# Shaping a nanobody against a bacterial acylphosphatase

The target is a bacterial acylphosphatase: MCGRPGDDGDMRSAVDVTVTGRVQGVSFRYYADREADRLGVAGWVRNEPDGTVAAHVEGDPGAVAAFVRWCHDGPRLAHVEQVDVRDGTDQGLRSFGVR

The starting nanobody is: QVQLVESGGGLVQPGGSLRLSCAASGFAFFLYAMNWVRQPPGKGLEWVSGISGDGSSTTYADSVEGRFTIIRDNDKKMVYLQMTSLKTEDTAVYYCAKDKTPVAPLTRTLSHLESEGQGTQVTVSS

The predicted pose of the binder on its target:
Amino acid sequence: MCGRPGDDGDMRSAVDVTVTGRVQGVSFRYYADREADRLGVAGWVRNEPDGTVAAHVEGDPGAVAAFVRWCHDGPRLAHVEQVDVRDGTDQGLRSFGVR
Amino acid sequence: QVQLVESGGGLVQPGGSLRLSCAASGFAFFLYAMNWVRQPPGKGLEWVSGISGDGSSTTYADSVEGRFTIIRDNDKKMVYLQMTSLKTEDTAVYYCAKDKTPVAPLTRTLSHLESEGQGTQVTVSS
Repeated sequence: MCGRPGDDGDMRSAVDVTVTGRVQGVSFRYYADREADRLGVAGWVRNEPDGTVAAHVEGDPGAVAAFVRWCHDGPRLAHVEQVDVRDGTDQGLRSFGVR
Repeated sequence: QVQLVESGGGLVQPGGSLRLSCAASGFAFFLYAMNWVRQPPGKGLEWVSGISGDGSSTTYADSVEGRFTIIRDNDKKMVYLQMTSLKTEDTAVYYCAKDKTPVAPLTRTLSHLESEGQGTQVTVSS
């Protein structure tokens, strides 16, 4: 348990993410789902009518940060212009889904 | 709304110590690098120190390295600047500043920073 003072691994963070740019129609949701699985975060991702991609991400704070870091790049066909993040509510989700 | 509230400034003699505090709210604090900047009397803003979102990396301006320590507490959403061996040239208004970009690499510049607070005055004088 090196590097984890205090409670045993149950600390979770939740954030809501908005990704702006040429981010729809580029398989963003598919690759976000794969990235979430690789990182072990829960939540969901969807396309918004305004052309953005929205995500809710919850889990280990380091894993959540890594997911947000990935969003700055996105899949190869995407052109990400901006990633906005707000505090989210931990919904207790155990998986990540495409919506 | 992003809010950054600085406190802990005061009048100290050269060689003295102070700890500045910054209370943060209105954003996902743990994702953002946090910084201290200062404005000496009659001068522009000067970057002082930065700390990564998880607290694992810190950077300091050459003029303060070895004397100042930046610390964060993500549970309390606080940033601190522990100042020691203070000099008259450290006299300034000190501001807490958030990086505009989540999970950004630390930089030693002002251009990526956002400040909302009133600042806290540090005066180092005999």

Every structure and binding effect described here is computed, and none has been measured.

## Binder positions 28 to 32, 102 and 103

Introducing A28L/V103L into the binder sharply decreases its predicted affinity. In the starting design, Ala28 grazes the target's Val15, Val85, Arg86 and Asp87, while Val103 rests on Val68 and Arg69 of a target helix. The candidate has no reliable placement on the target. Either larger side chain might crowd its site, but their effects cannot be separated.

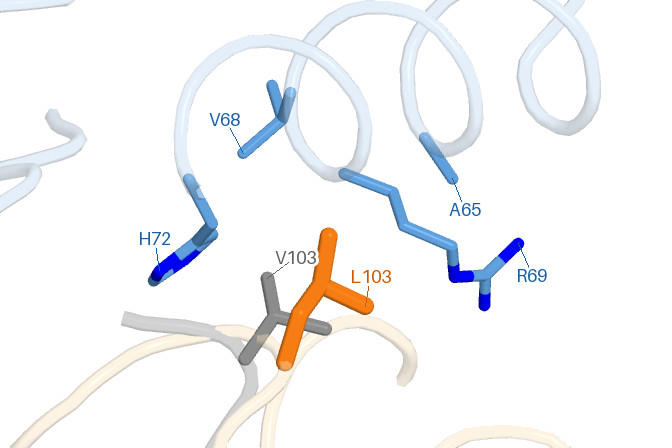
V103L is shown near target Ala65, Val68, Arg69 and His72, with the old side chain gray, the new one orange and target residues blue. The close-ups each come from a single predicted structure, whose polar contacts are dashed; the text counts only contacts that most of the models share.

By the model's reckoning, the L31V variant is a far stronger binder than the starting design, and it becomes the current lead. Like leucine, valine lies against target Ala65 and Val85. The difference appears nearby, where binder Ala28 settles onto target Val85 and Arg86 and forms a backbone-to-backbone hydrogen bond with Val85. The shorter side chain may let this loop fit more closely against the target strand.

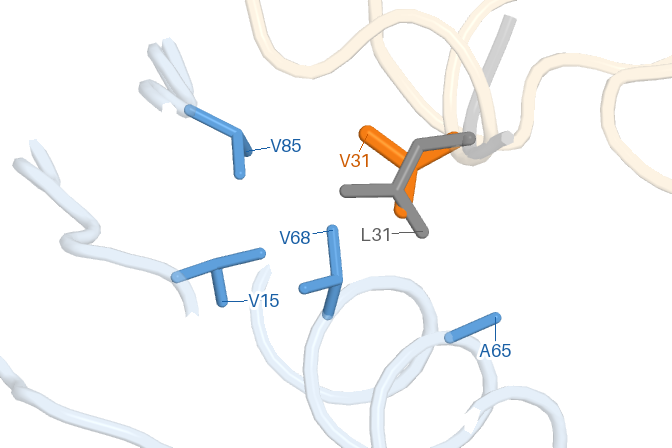
L31V is shown with target Val15, Ala65, Val68 and Val85.

With Y32H/P102K, the binder is predicted to grip the target far worse than the current lead. Binder Tyr32 normally touches target Val85 and hydrogen-bonds to its backbone. Binder Pro102 nestles among target Val68, His72, Val83 and Val85, its backbone hydrogen-bonding to His72. The candidate cannot be placed with confidence. A charged lysine seems ill suited to that largely nonpolar patch, although losing tyrosine may also matter.

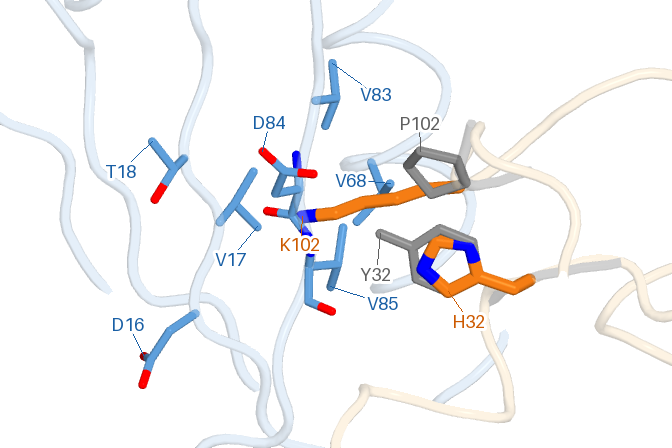
Y32H/P102K is laid onto the earlier design's pose beside target Asp16, Val17, Thr18, Val68, Val83, Asp84 and Val85.

If A28P/V31L is engineered into the current lead, the target is expected to find it an essentially unchanged partner, so the pair is not kept. Binder Pro28 spreads across target Val15, Val85, Arg86 and Asp87 but lacks alanine's backbone hydrogen bond, while Leu31 keeps valine's partners. The binder also loses Tyr32's hydrogen bond, Lys77's salt bridge to target Asp87 and Thr101's contact with target His72. Broader packing may offset these losses.

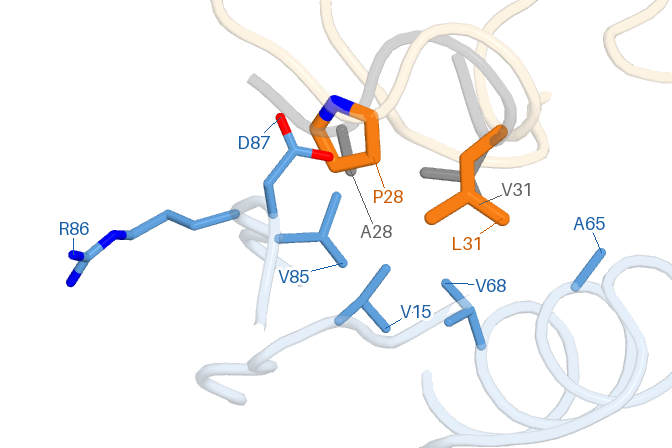
A28P/V31L is shown with target Val15, Ala65, Val68, Val85, Arg86 and Asp87.

## Where the target's strands meet its helix

Introducing F30M/A104G greatly lowers predicted affinity relative to the current lead. Binder Phe30 lies against target Ser13, Val15 and Pro61, whereas methionine only brushes Ser13 and Val15. Binder position 104 makes no lasting contact with either residue in place. Trading a flat aromatic ring for a flexible chain is the likelier cause, though this pair does not isolate it.

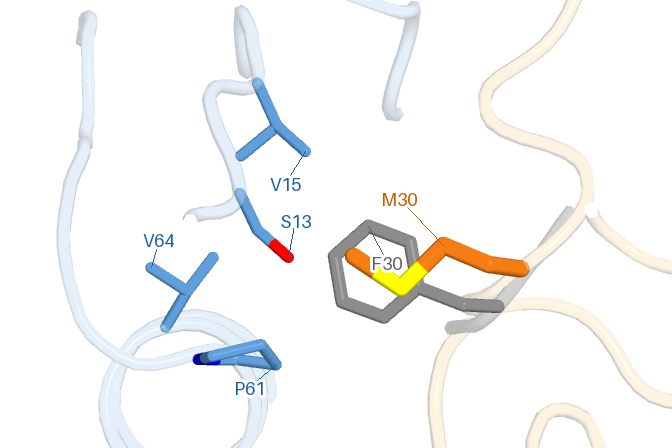
F30M is shown with target Ser13, Val15, Pro61 and Val64.

The model rates the A28P/G53H variant a stronger binder than the current lead, and both mutations are carried forward. Pro28 again exchanges a backbone hydrogen bond for packing across target Val15, Val85, Arg86 and Asp87, and its ring may stiffen the loop. Binder His53 only skims target Ala65. The binder shifts position, giving up Lys77's salt bridge and the packing of its Tyr32 and Thr101. Those interactions appear dispensable here, but the contacts do not show which mutation supplies the gain.

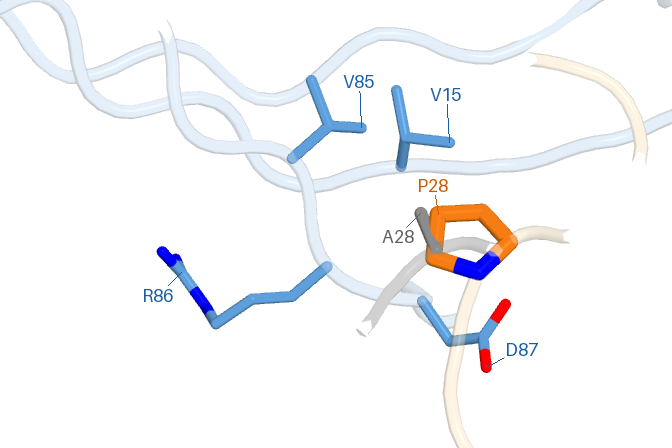
A28P is shown with target Val15, Val85, Arg86 and Asp87.

With V31L, the modelled grip is about the same, and the current lead keeps valine. Leucine reaches target Val15 as well as Ala65 and Val85, and binder Tyr32 regains its packing against Val85. Valine's earlier advantage therefore seems to depend on context, perhaps on the Ala28 hydrogen bond that is now absent. This candidate also differs from the A28P/V31L candidate only by His53 yet matches a better lead, hinting that the histidine contributes.

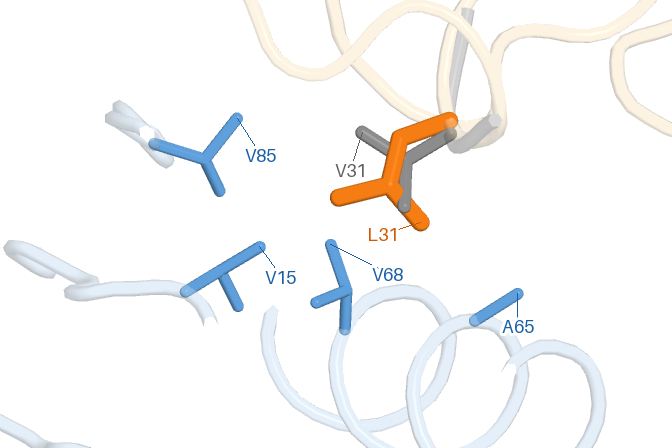
V31L is shown with target Val15, Ala65, Val68 and Val85.

Engineering F30I/P102L into the current lead is predicted to make it a far looser partner. Binder Phe30 covers target Ser13, Val15, Pro61 and Val64, while Pro102 spans helix and strand residues. With both rings replaced, no dependable binding arrangement emerges. The replacements are nonpolar, which suggests that shape matters beyond hydrophobicity at one or both sites.

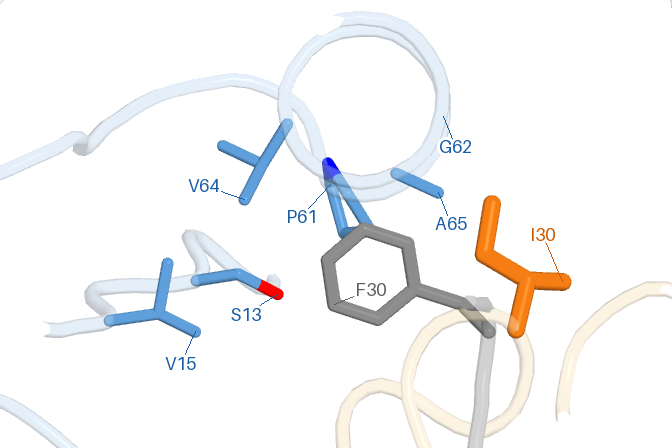
F30I is shown with target Ser13, Val15, Pro61, Gly62, Val64 and Ala65.

## The binder's long loop and position 30

Introducing R108P leaves predicted affinity roughly unchanged, and the mutation is not adopted. Neither arginine nor proline at this binder position keeps in touch with the target, which may explain why so drastic a chemical change is tolerated.

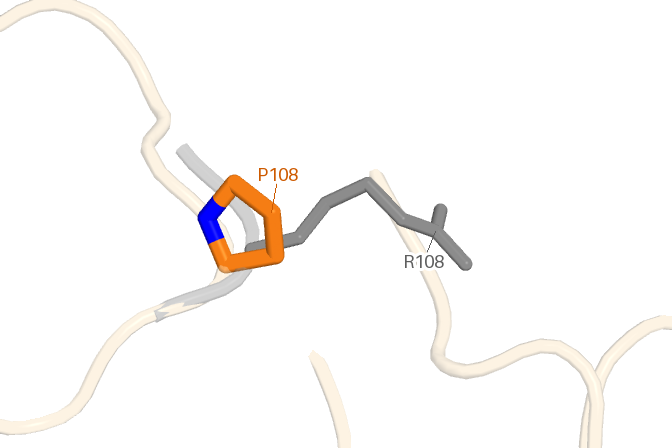
R108P is shown with no target residue close enough to draw.

By the model's reckoning, the F30V variant is a much weaker binder than the current lead. Phenylalanine bridges target Ser13 and Val15 on a strand and Pro61 and Val64 on the helix, but the valine candidate finds no convincing placement. This single mutation isolates the importance of Phe30. A small branched side chain probably cannot span the same surface.

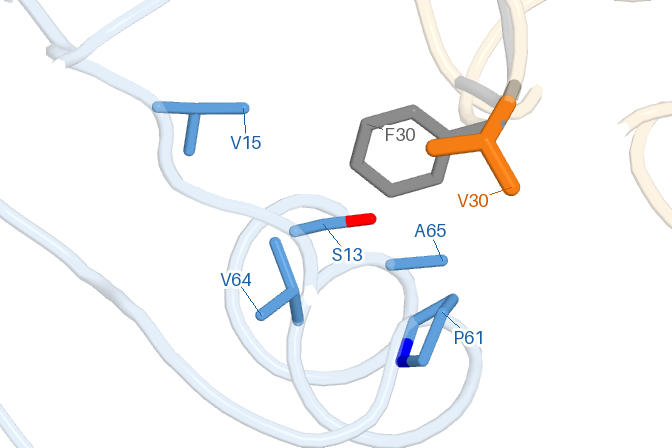
F30V is shown with target Ser13, Val15, Pro61, Val64 and Ala65.

With A104G/T109D, the binder is predicted to grip better, and this candidate becomes the current lead. Neither position contacts the target steadily before or after, and binder Pro102 loses its packing against target His72 while keeping the hydrogen bond. The contacts do not explain the gain. Still, the presence of Gly104 in an improved candidate adds to the suspicion that methionine caused the loss in F30M/A104G.

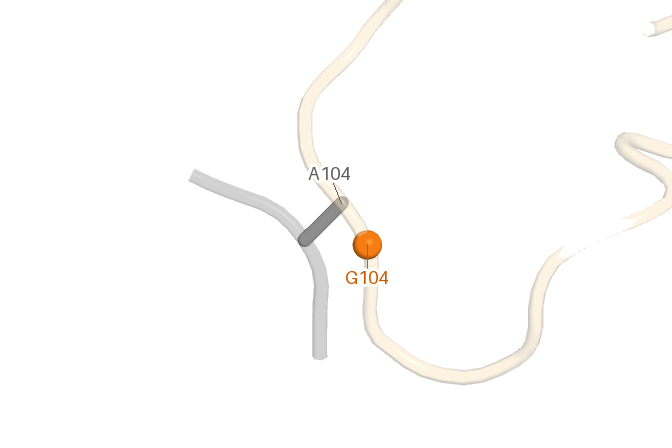
A104G is shown with no target residue close enough to draw.

## Along the target strand from Val83 to Asp87

If F27M/Y32R is built into the current lead, the target is expected to find it a looser partner. Binder position 27 hydrogen-bonds to target Asp87 through its backbone, and methionine preserves that bond. Binder Arg32, however, only grazes target Val85 and loses tyrosine's hydrogen bond to its backbone. The contacts point toward position 32, although a contribution from Met27 remains possible.

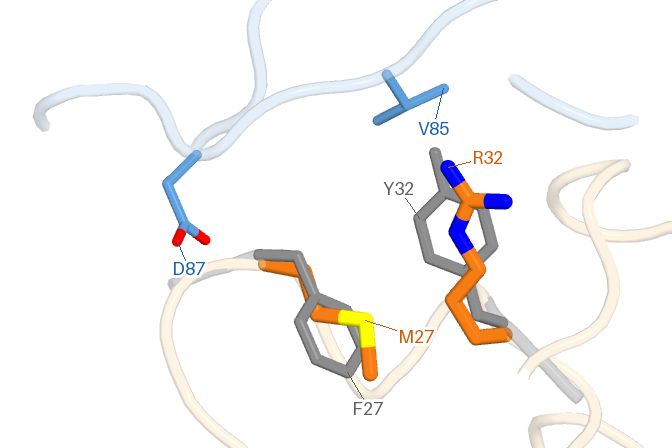
F27M/Y32R is shown with target Val85 and Asp87.

Introducing T101H/P102I into the current lead causes a large drop in computed affinity. Binder Thr101 has only slight contact with target His72, whereas Pro102 hydrogen-bonds to it through the backbone and sits against target Val68, Val83 and Val85. The candidate has no trustworthy placement. Lysine, leucine and isoleucine at 102 have each accompanied a large loss, so proline's compact, constrained ring probably matters, although each came with another mutation.

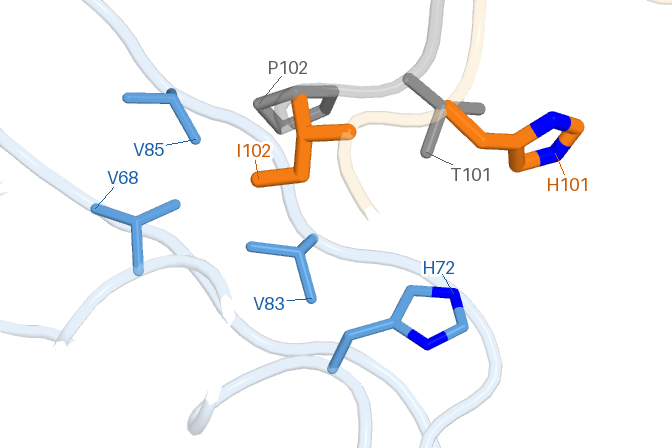
T101H/P102I is shown with target Val68, His72, Val83 and Val85.

The model judges the P28A/H53D variant a far weaker binder than the current lead. Of proline's target partners, Ala28 retains only Asp87, and it does not recover its earlier hydrogen bond to Val85. Binder Phe27 also loses its backbone bond to target Asp87, while binder Asp53 merely brushes target Ala65 and Arg69. The loop seems less well seated without proline, but replacing histidine with a negative charge may share the blame.

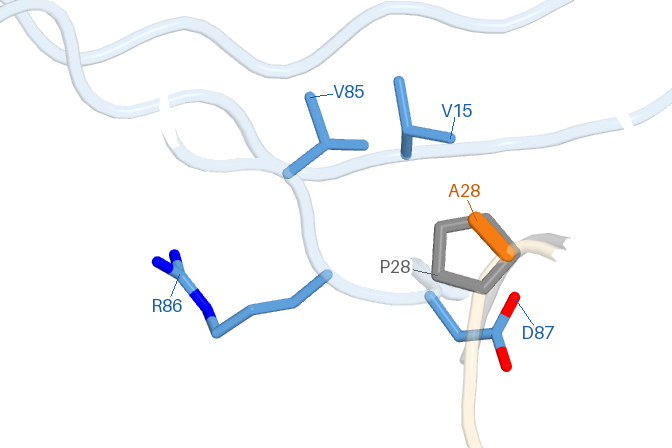
P28A is shown with target Val15, Val85, Arg86 and Asp87.

## Around target Val15

With G26R/F30Y, the predicted grip is far worse than the current lead's. Binder Arg26, like glycine, only skims target Asp87 and gains no salt bridge. Binder Tyr30 keeps target Ser13, Pro61 and Val64 but loses Val15. Its added hydroxyl may displace the ring on this mostly nonpolar surface, or the loop may miss the backbone freedom of glycine.

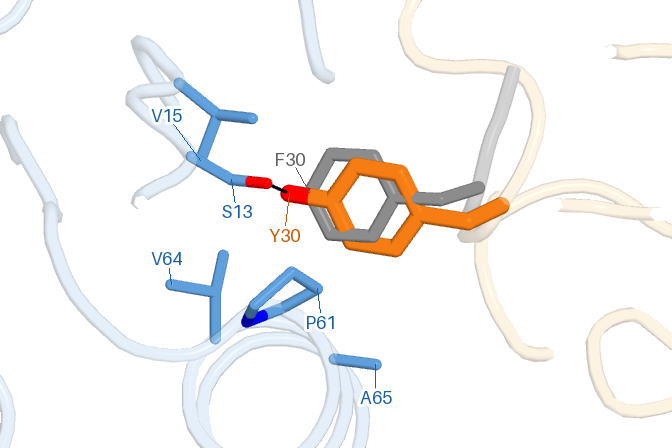
F30Y is shown with target Ser13, Val15, Pro61, Val64 and Ala65.

Engineering V31L/D109S into the current lead gives a partner predicted to be about as tight, so neither mutation is kept. Binder Leu31 adds contact with target Val15, and binder Tyr32 packs against target Val85, but the hydrogen bonds made by Phe27 and Tyr32 disappear. These changes may cancel out. Binder Ser109, like aspartate, has no lasting target contact, and the result suggests that a negative charge there is not essential.

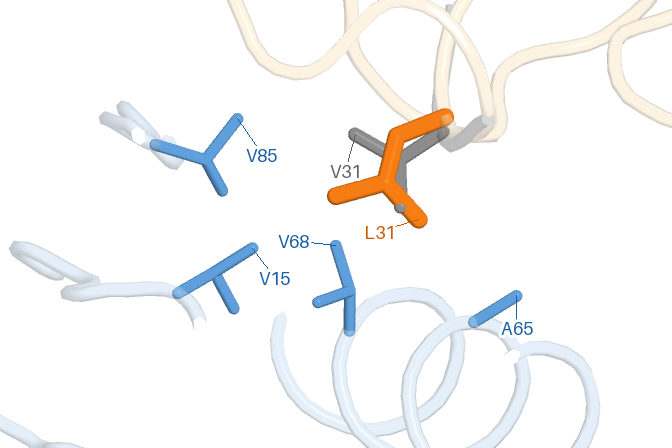
V31L is shown beside target Val15, Ala65, Val68 and Val85.

## The whole interface

The best design overall carries A28P/L31V/G53H/A104G/T109D and is predicted to bind far better than the starting nanobody, with a confidently modelled interface.

Its sequence is: QVQLVESGGGLVQPGGSLRLSCAASGFPFFVYAMNWVRQPPGKGLEWVSGISHDGSSTTYADSVEGRFTIIRDNDKKMVYLQMTSLKTEDTAVYYCAKDKTPVGPLTRDLSHLESEGQGTQVTVSS

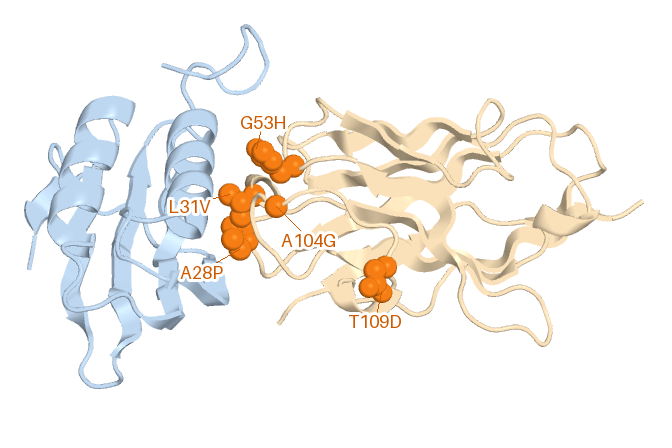
The whole final complex is shown with the target pale blue, the binder pale orange and the side chains that differ from the start as orange spheres.

The predictions favor a binder that covers the target's nonpolar helix and strand surface with closely fitting side chains. They prefer phenylalanine at binder position 30, against target Ser13, Val15, Pro61 and Val64, and proline at 102, against target Val68, Val83 and Val85. Binder Pro28, favored together with His53, covers target Val15 and Val85 through Asp87, while binder Val103 rests on target Ala65, Val68 and Arg69. Binder position 31 prefers valine alongside Ala28 but accepts leucine alongside Pro28.

Hydrogen bonds from the binder's Tyr32 and the backbones of its Phe27 and Pro102 supplement this packing, and no salt bridge appears necessary. Away from the contacts, the binder's Gly104 and Asp109 are favored as a pair for reasons that remain unclear.

The predictions argue most clearly against shrinking binder Phe30. On the weaker evidence of paired mutations, they also discourage methionine, isoleucine or tyrosine at 30, replacing Pro102, histidine or arginine at 32, and leucines at 28 and 103 together.